# Designing a nanobody against ribosomal protein L14e

Target, archaeal 50S ribosomal protein L14e (possibly one domain of it): MFKPGLICRKTAGQEKGRVCIVLDVKDNLATIDGYVRKRKCNIGHLEPLASVELPNGASHEDILVLLEASGFKNGGIDKKKKAMKERWKKKSKAR

Starting nanobody: QVQLQESGGGLVQAGGSLRLSCAASGNPVSNYYMGWYRQAPGKEREFVAAILKNGGTAYADSVKGRFTISRDNAKNTVYLQMNSLKPEDTAVYYCASLRDGYWGQGTQVTVSS

Residues are numbered sequentially along each chain, without an antibody numbering scheme. All structures and outcomes here are computed, and none has been checked by experiment.

The site comprises a target helix bearing Glu61, Asp62, Val65, Leu66 and Ala69, plus the nearby stretch from Ser51 to Pro55. It mixes acidic and hydrophobic side chains. Initially, the binder's Tyr33 (CDR1) and Leu98 and Arg99 (CDR3) gather around target Val65, while Leu52 and Ala58 (CDR2) rest against target Pro55, Asp62 and Leu66. Each design modifies the current lead, beginning with this nanobody, and is compared with it.

## Thr57Leu + Tyr59Asp

With Thr57Leu + Tyr59Asp in CDR2, the design ranks about level with the lead, so neither change is kept. Leu57, like threonine, only grazes the target. Asp59 replaces glancing contacts with a hydrogen bond to target Glu53, but this joins the two backbones and makes no use of the new side chain.

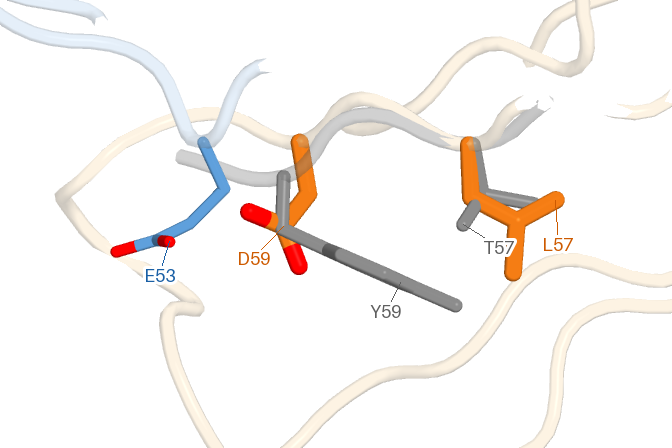
Thr57Leu + Tyr59Asp near target Glu53, with old side chains gray, new ones orange and target residues blue. Each close-up shows one of several predicted models, with close polar atoms joined by dashes; the description keeps to bonds found in a majority of the models.

## Ala58Asn

Ala58Asn ranks far lower. The original methyl group sits against target Leu66, and the variant has no reliable docked position. A larger, polar amide probably fits poorly beside that leucine.

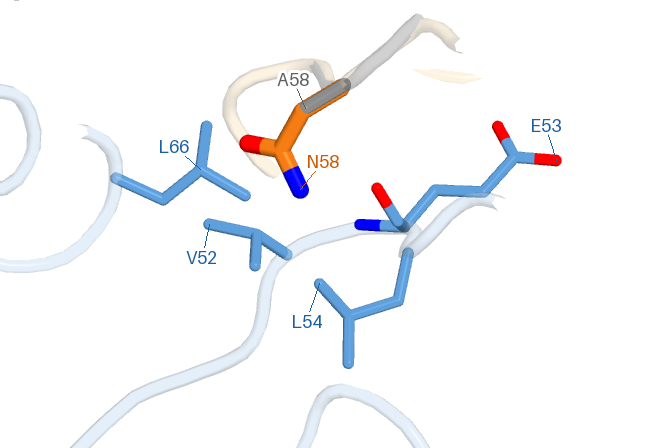
Ala58Asn with target Val52, Glu53, Leu54 and Leu66.

## Asn54His

Predicted binding is essentially unchanged by Asn54His, which is not adopted. This CDR2 asparagine only brushes target Gly57 and Asp62, so little seems lost when histidine makes no lasting contact. Binder Tyr59 settles against target Glu53 without evident benefit.

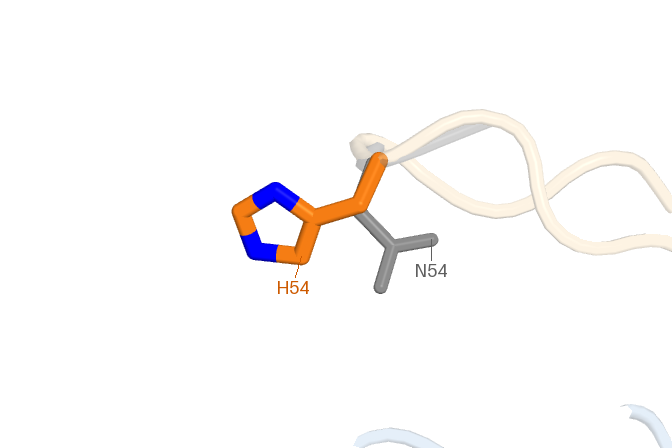
Close-up of Asn54His on the binder.

## Leu52Ser

Leu52Ser is predicted to impair binding. Leucine lies against target Pro55 and Asp62, whereas the serine variant cannot be placed with confidence. The small hydroxyl side chain probably leaves that space unfilled.

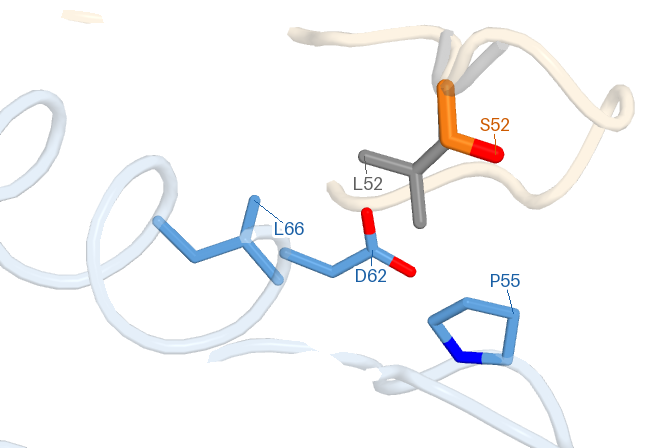
Leu52Ser with target Pro55, Asp62 and Leu66.

## Leu52Arg + Leu98Asn

The pair Leu52Arg + Leu98Asn ranks far below the lead, with no dependable pose. Polar groups replace both the leucine on target Pro55 and Asp62 and the one on target Val65. Lost hydrophobic packing is a plausible cause, though the two effects cannot be separated.

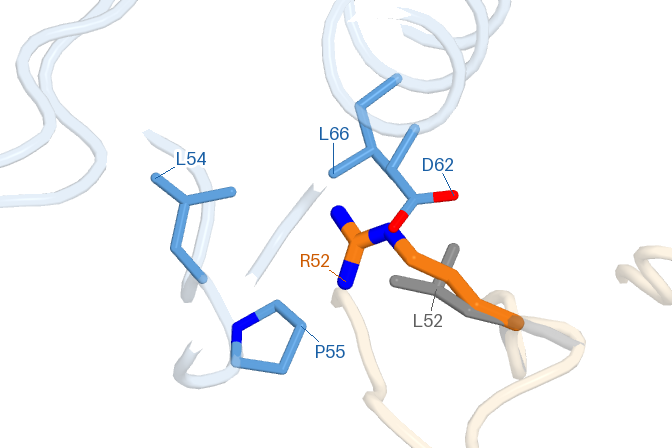
Leu52Arg, one change of the pair, with target Leu54, Pro55, Asp62 and Leu66.

## Tyr59Gln

Tyr59Gln leaves the ranking about where it is and is set aside. Where tyrosine skims target Ser51 to Glu53, glutamine forms the same main-chain hydrogen bond to Glu53 as aspartate does.

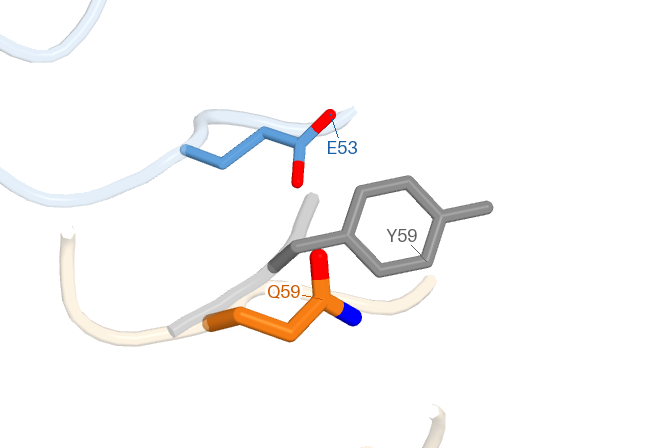
Tyr59Gln beside target Glu53.

## Tyr59Phe

Tyr59Phe is likewise neutral for predicted binding, and tyrosine stays. The backbone bond to target Glu53 appears again, and the tyrosine hydroxyl seems dispensable.

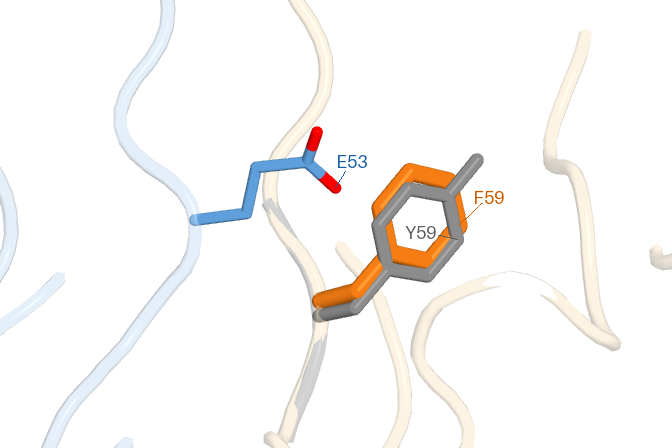
Tyr59Phe beside target Glu53.

## Leu98Arg

With Leu98Arg, the design ranks lower and its placement becomes uncertain. Despite the acids on the target helix, this position faces Val65, which probably suits leucine better than a long, charged side chain.

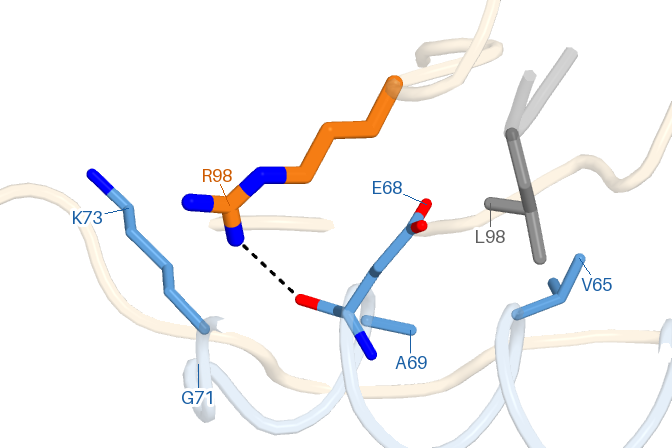
Leu98Arg with target Val65, Glu68, Ala69 and Lys73.

## Ala58Arg + Arg99His

Together, Ala58Arg + Arg99His are predicted to impair binding severely, and no convincing pose emerges. Arginine may crowd target Leu66 where alanine fits. Histidine, shorter and mostly neutral, is unlikely to preserve Arg99's salt bridge to target Glu61 or its packing on Val65. Either change could be responsible.

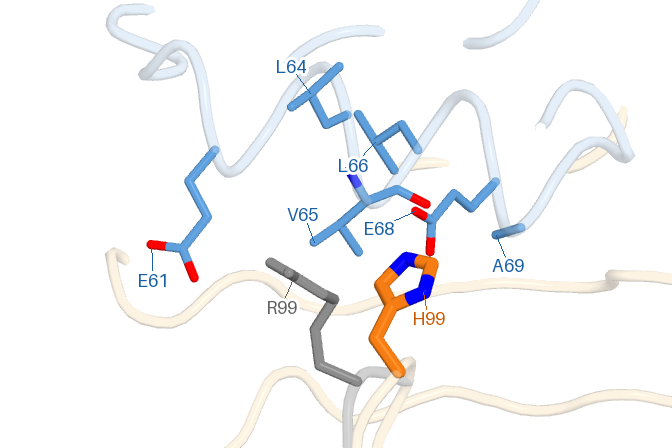
Arg99His, one change of the pair, with target Glu61, Val65 and Glu68 among its neighbors.

## Gly56Lys + Ala58Ser

Gly56Lys + Ala58Ser is predicted to improve binding and becomes the current lead. Glycine hardly reaches target Pro55, but lysine lies along Pro55 and Asn56 and hydrogen-bonds to the latter's backbone. Ser58 trades alanine's contact with target Leu66 for packing on Glu53 and a hydrogen bond to its backbone.

The binder shifts, and its Tyr59 backbone also bonds to target Glu53. CDR2 appears better fastened to this target loop, although neither change can be credited alone.

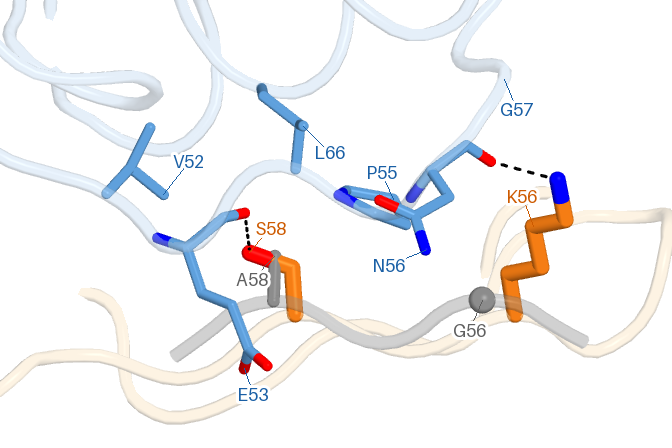
Gly56Lys + Ala58Ser with target Glu53, Pro55, Asn56 and Leu66.

## Ser58Asn

Ser58Asn ranks far lower than the new lead. Serine's bond to the target Glu53 backbone gives way to an unresolved pose. Asparagine can also form hydrogen bonds, so its poor showing against both alanine and serine suggests a size limit.

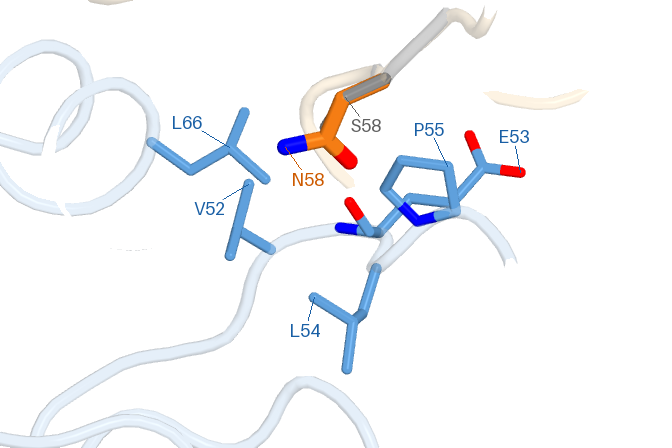
Ser58Asn with target Glu53, Leu54, Pro55 and Leu66.

## Tyr33Asn

Tyr33Asn is predicted to improve binding greatly and is carried forward. Tyrosine touches target Glu61, Asp62 and Val65 and hydrogen-bonds to Asp62, while asparagine keeps only the Val65 contact.

The gains come elsewhere. Binder Tyr37 bonds to the backbone of target Ala69, binder Leu52 reaches target Val65, and binder Asn54 bonds to target Asp62. The ring may have been holding its neighbors away from the helix.

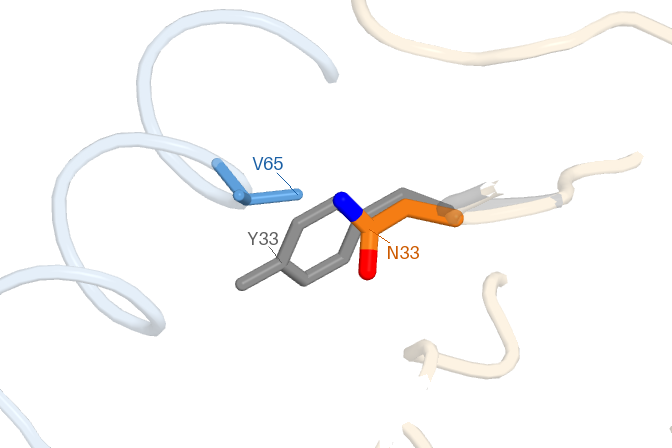
Tyr33Asn beside target Val65.

## Asn33Phe

Asn33Phe drops the design far below the current lead. Phenylalanine touches target Glu61 as well as Val65, but the binder moves and its Tyr37, Leu52 and Asn54 lose the contacts just gained. This supports the idea that an aromatic ring is too bulky here.

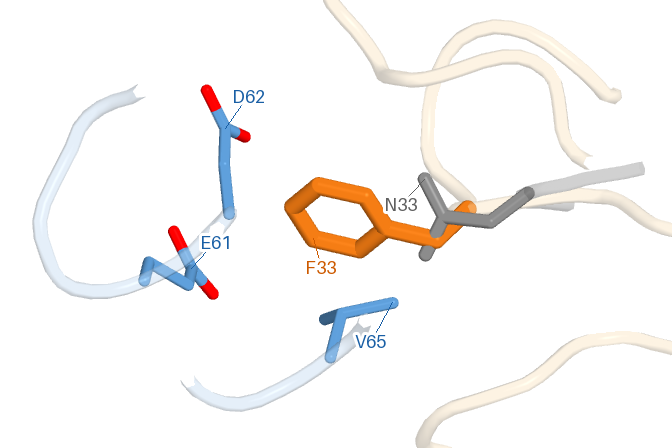
Asn33Phe with target Glu61, Asp62 and Val65.

## Leu52Pro

A large predicted loss of binding follows Leu52Pro, with no trustworthy pose. Leucine now spans target Asp62 and Val65. Proline lacks that reach and may also distort CDR2.

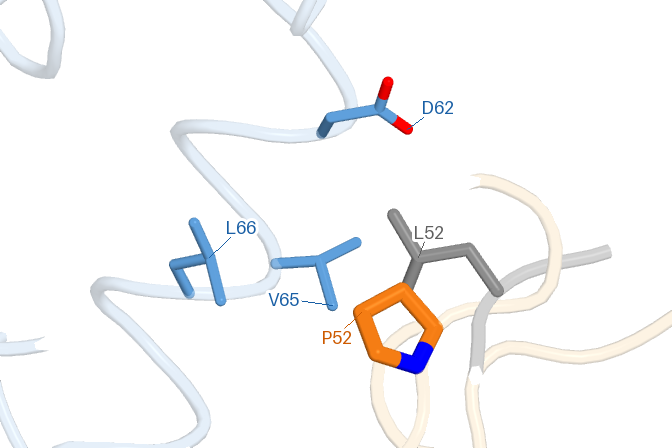
Leu52Pro with target Asp62, Val65 and Leu66.

## Tyr59Met

Tyr59Met ranks about the same as the lead and is not retained. Methionine keeps the backbone bond to target Glu53 and adds one between the two main chains. Binder Phe47 meets target Val52, binder Ser58 meets target Leu66, and binder Asp61 pairs with target Lys3. Binder Lys64, however, loses a salt bridge to target Glu53, which may offset these gains.

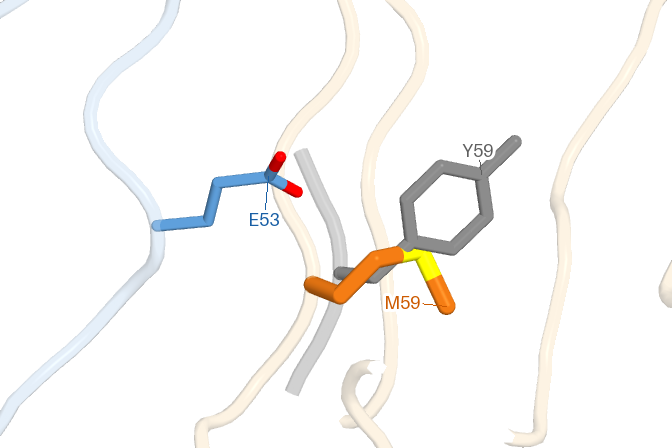
Tyr59Met beside target Glu53.

## Leu52Tyr + Thr57Val

Combining Leu52Tyr + Thr57Val gives a much lower rank and no credible docking. Thr57 is only loosely in touch with target Glu53 and Pro55, so the likelier cause is a large ring where leucine fits against target Asp62 and Val65. The pair does not isolate that effect.

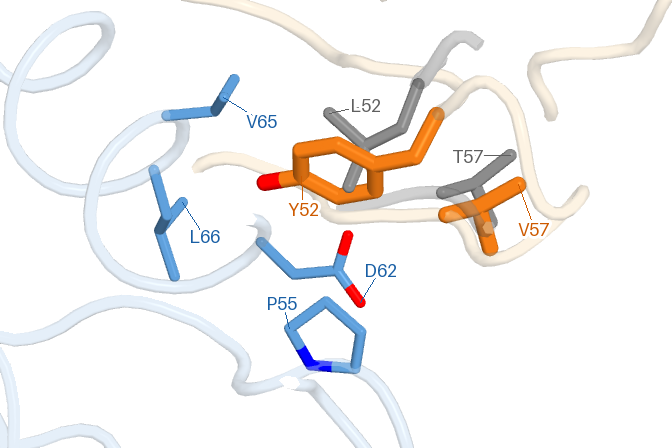
Leu52Tyr + Thr57Val with target Pro55, Asp62, Val65 and Leu66.

## Tyr59Arg

Tyr59Arg ranks higher and takes over as the current lead. The pose shifts, with the same contacts gained and lost as for methionine, but arginine also forms a salt bridge to target Glu53, replacing the one from binder Lys64. Since the uncharged and acidic replacements make little difference, the positive charge is the likely advantage.

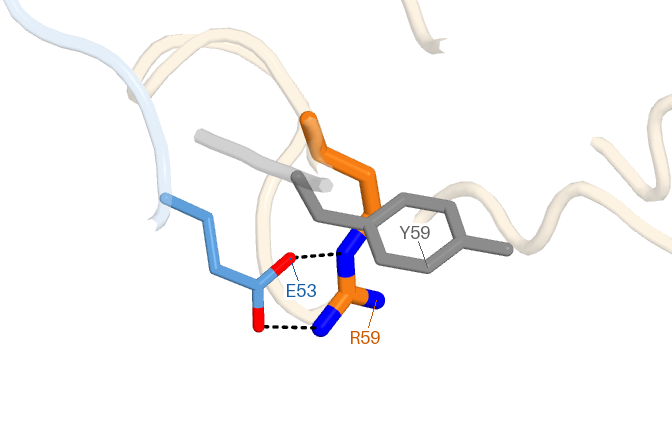
Tyr59Arg beside target Glu53.

## Asn54Ser

Asn54Ser has little predicted effect on binding, so asparagine remains. The shorter serine loses the hydrogen bond to target Asp62, and the salt bridge from binder Asp61 to target Lys3 also disappears. The contacts do not explain the steady ranking, though neither bond seems essential.

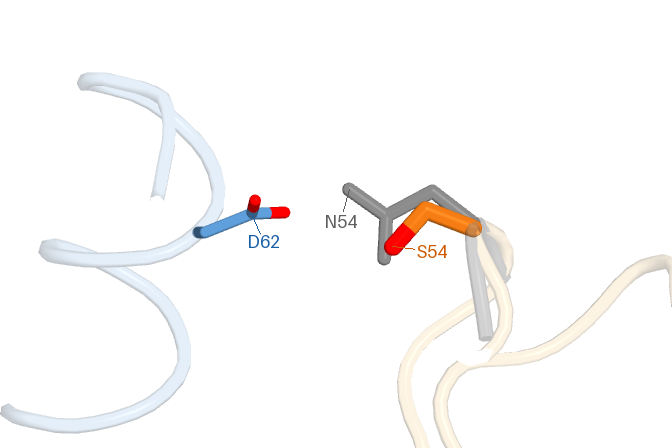
Asn54Ser beside target Asp62.

## The resulting nanobody

The best design carries Tyr33Asn + Gly56Lys + Ala58Ser + Tyr59Arg. It ranks far higher than the starting nanobody, and its interface is modelled with confidence.

Final sequence: QVQLQESGGGLVQAGGSLRLSCAASGNPVSNYNMGWYRQAPGKEREFVAAILKNGKTSRADSVKGRFTISRDNAKNTVYLQMNSLKPEDTAVYYCASLRDGYWGQGTQVTVSS

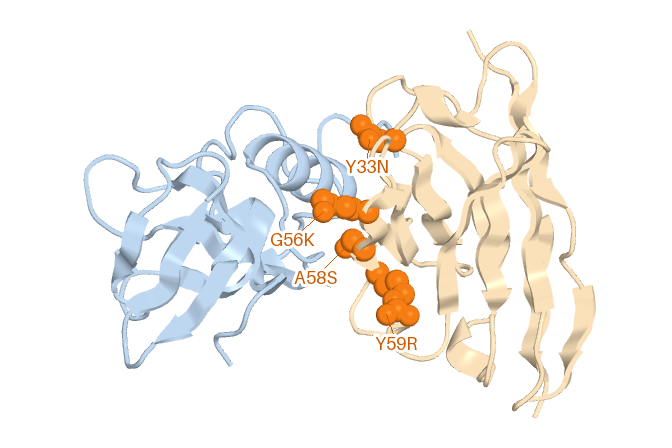
The final complex, with the target pale blue, the binder pale orange and the changed side chains as orange spheres.

## What this target wants from a binder

On the target helix, the predictions favor close packing around Val65 by leucines at binder positions 52 and 98, alongside a compact asparagine at 33. Binder Arg99 also covers Val65 and pairs with target Glu61 and Glu68, although it is never changed alone. From the framework, Tyr37 bonds to the backbone of target Ala69, and Phe47 rests on target Val52 and Ala69.

Along the target's Glu53 to Asn56 loop, they favor backbone hydrogen bonds from binder Lys56 and a small Ser58, introduced together, plus a positive side chain at 59 to pair with Glu53. Binder position 54 tolerates the substitutions tried.

The predictions argue against aromatic rings at binder position 33, side chains larger than serine at 58, and giving up either leucine. Added positive charge appears useful where it meets an acid without displacing hydrophobic packing.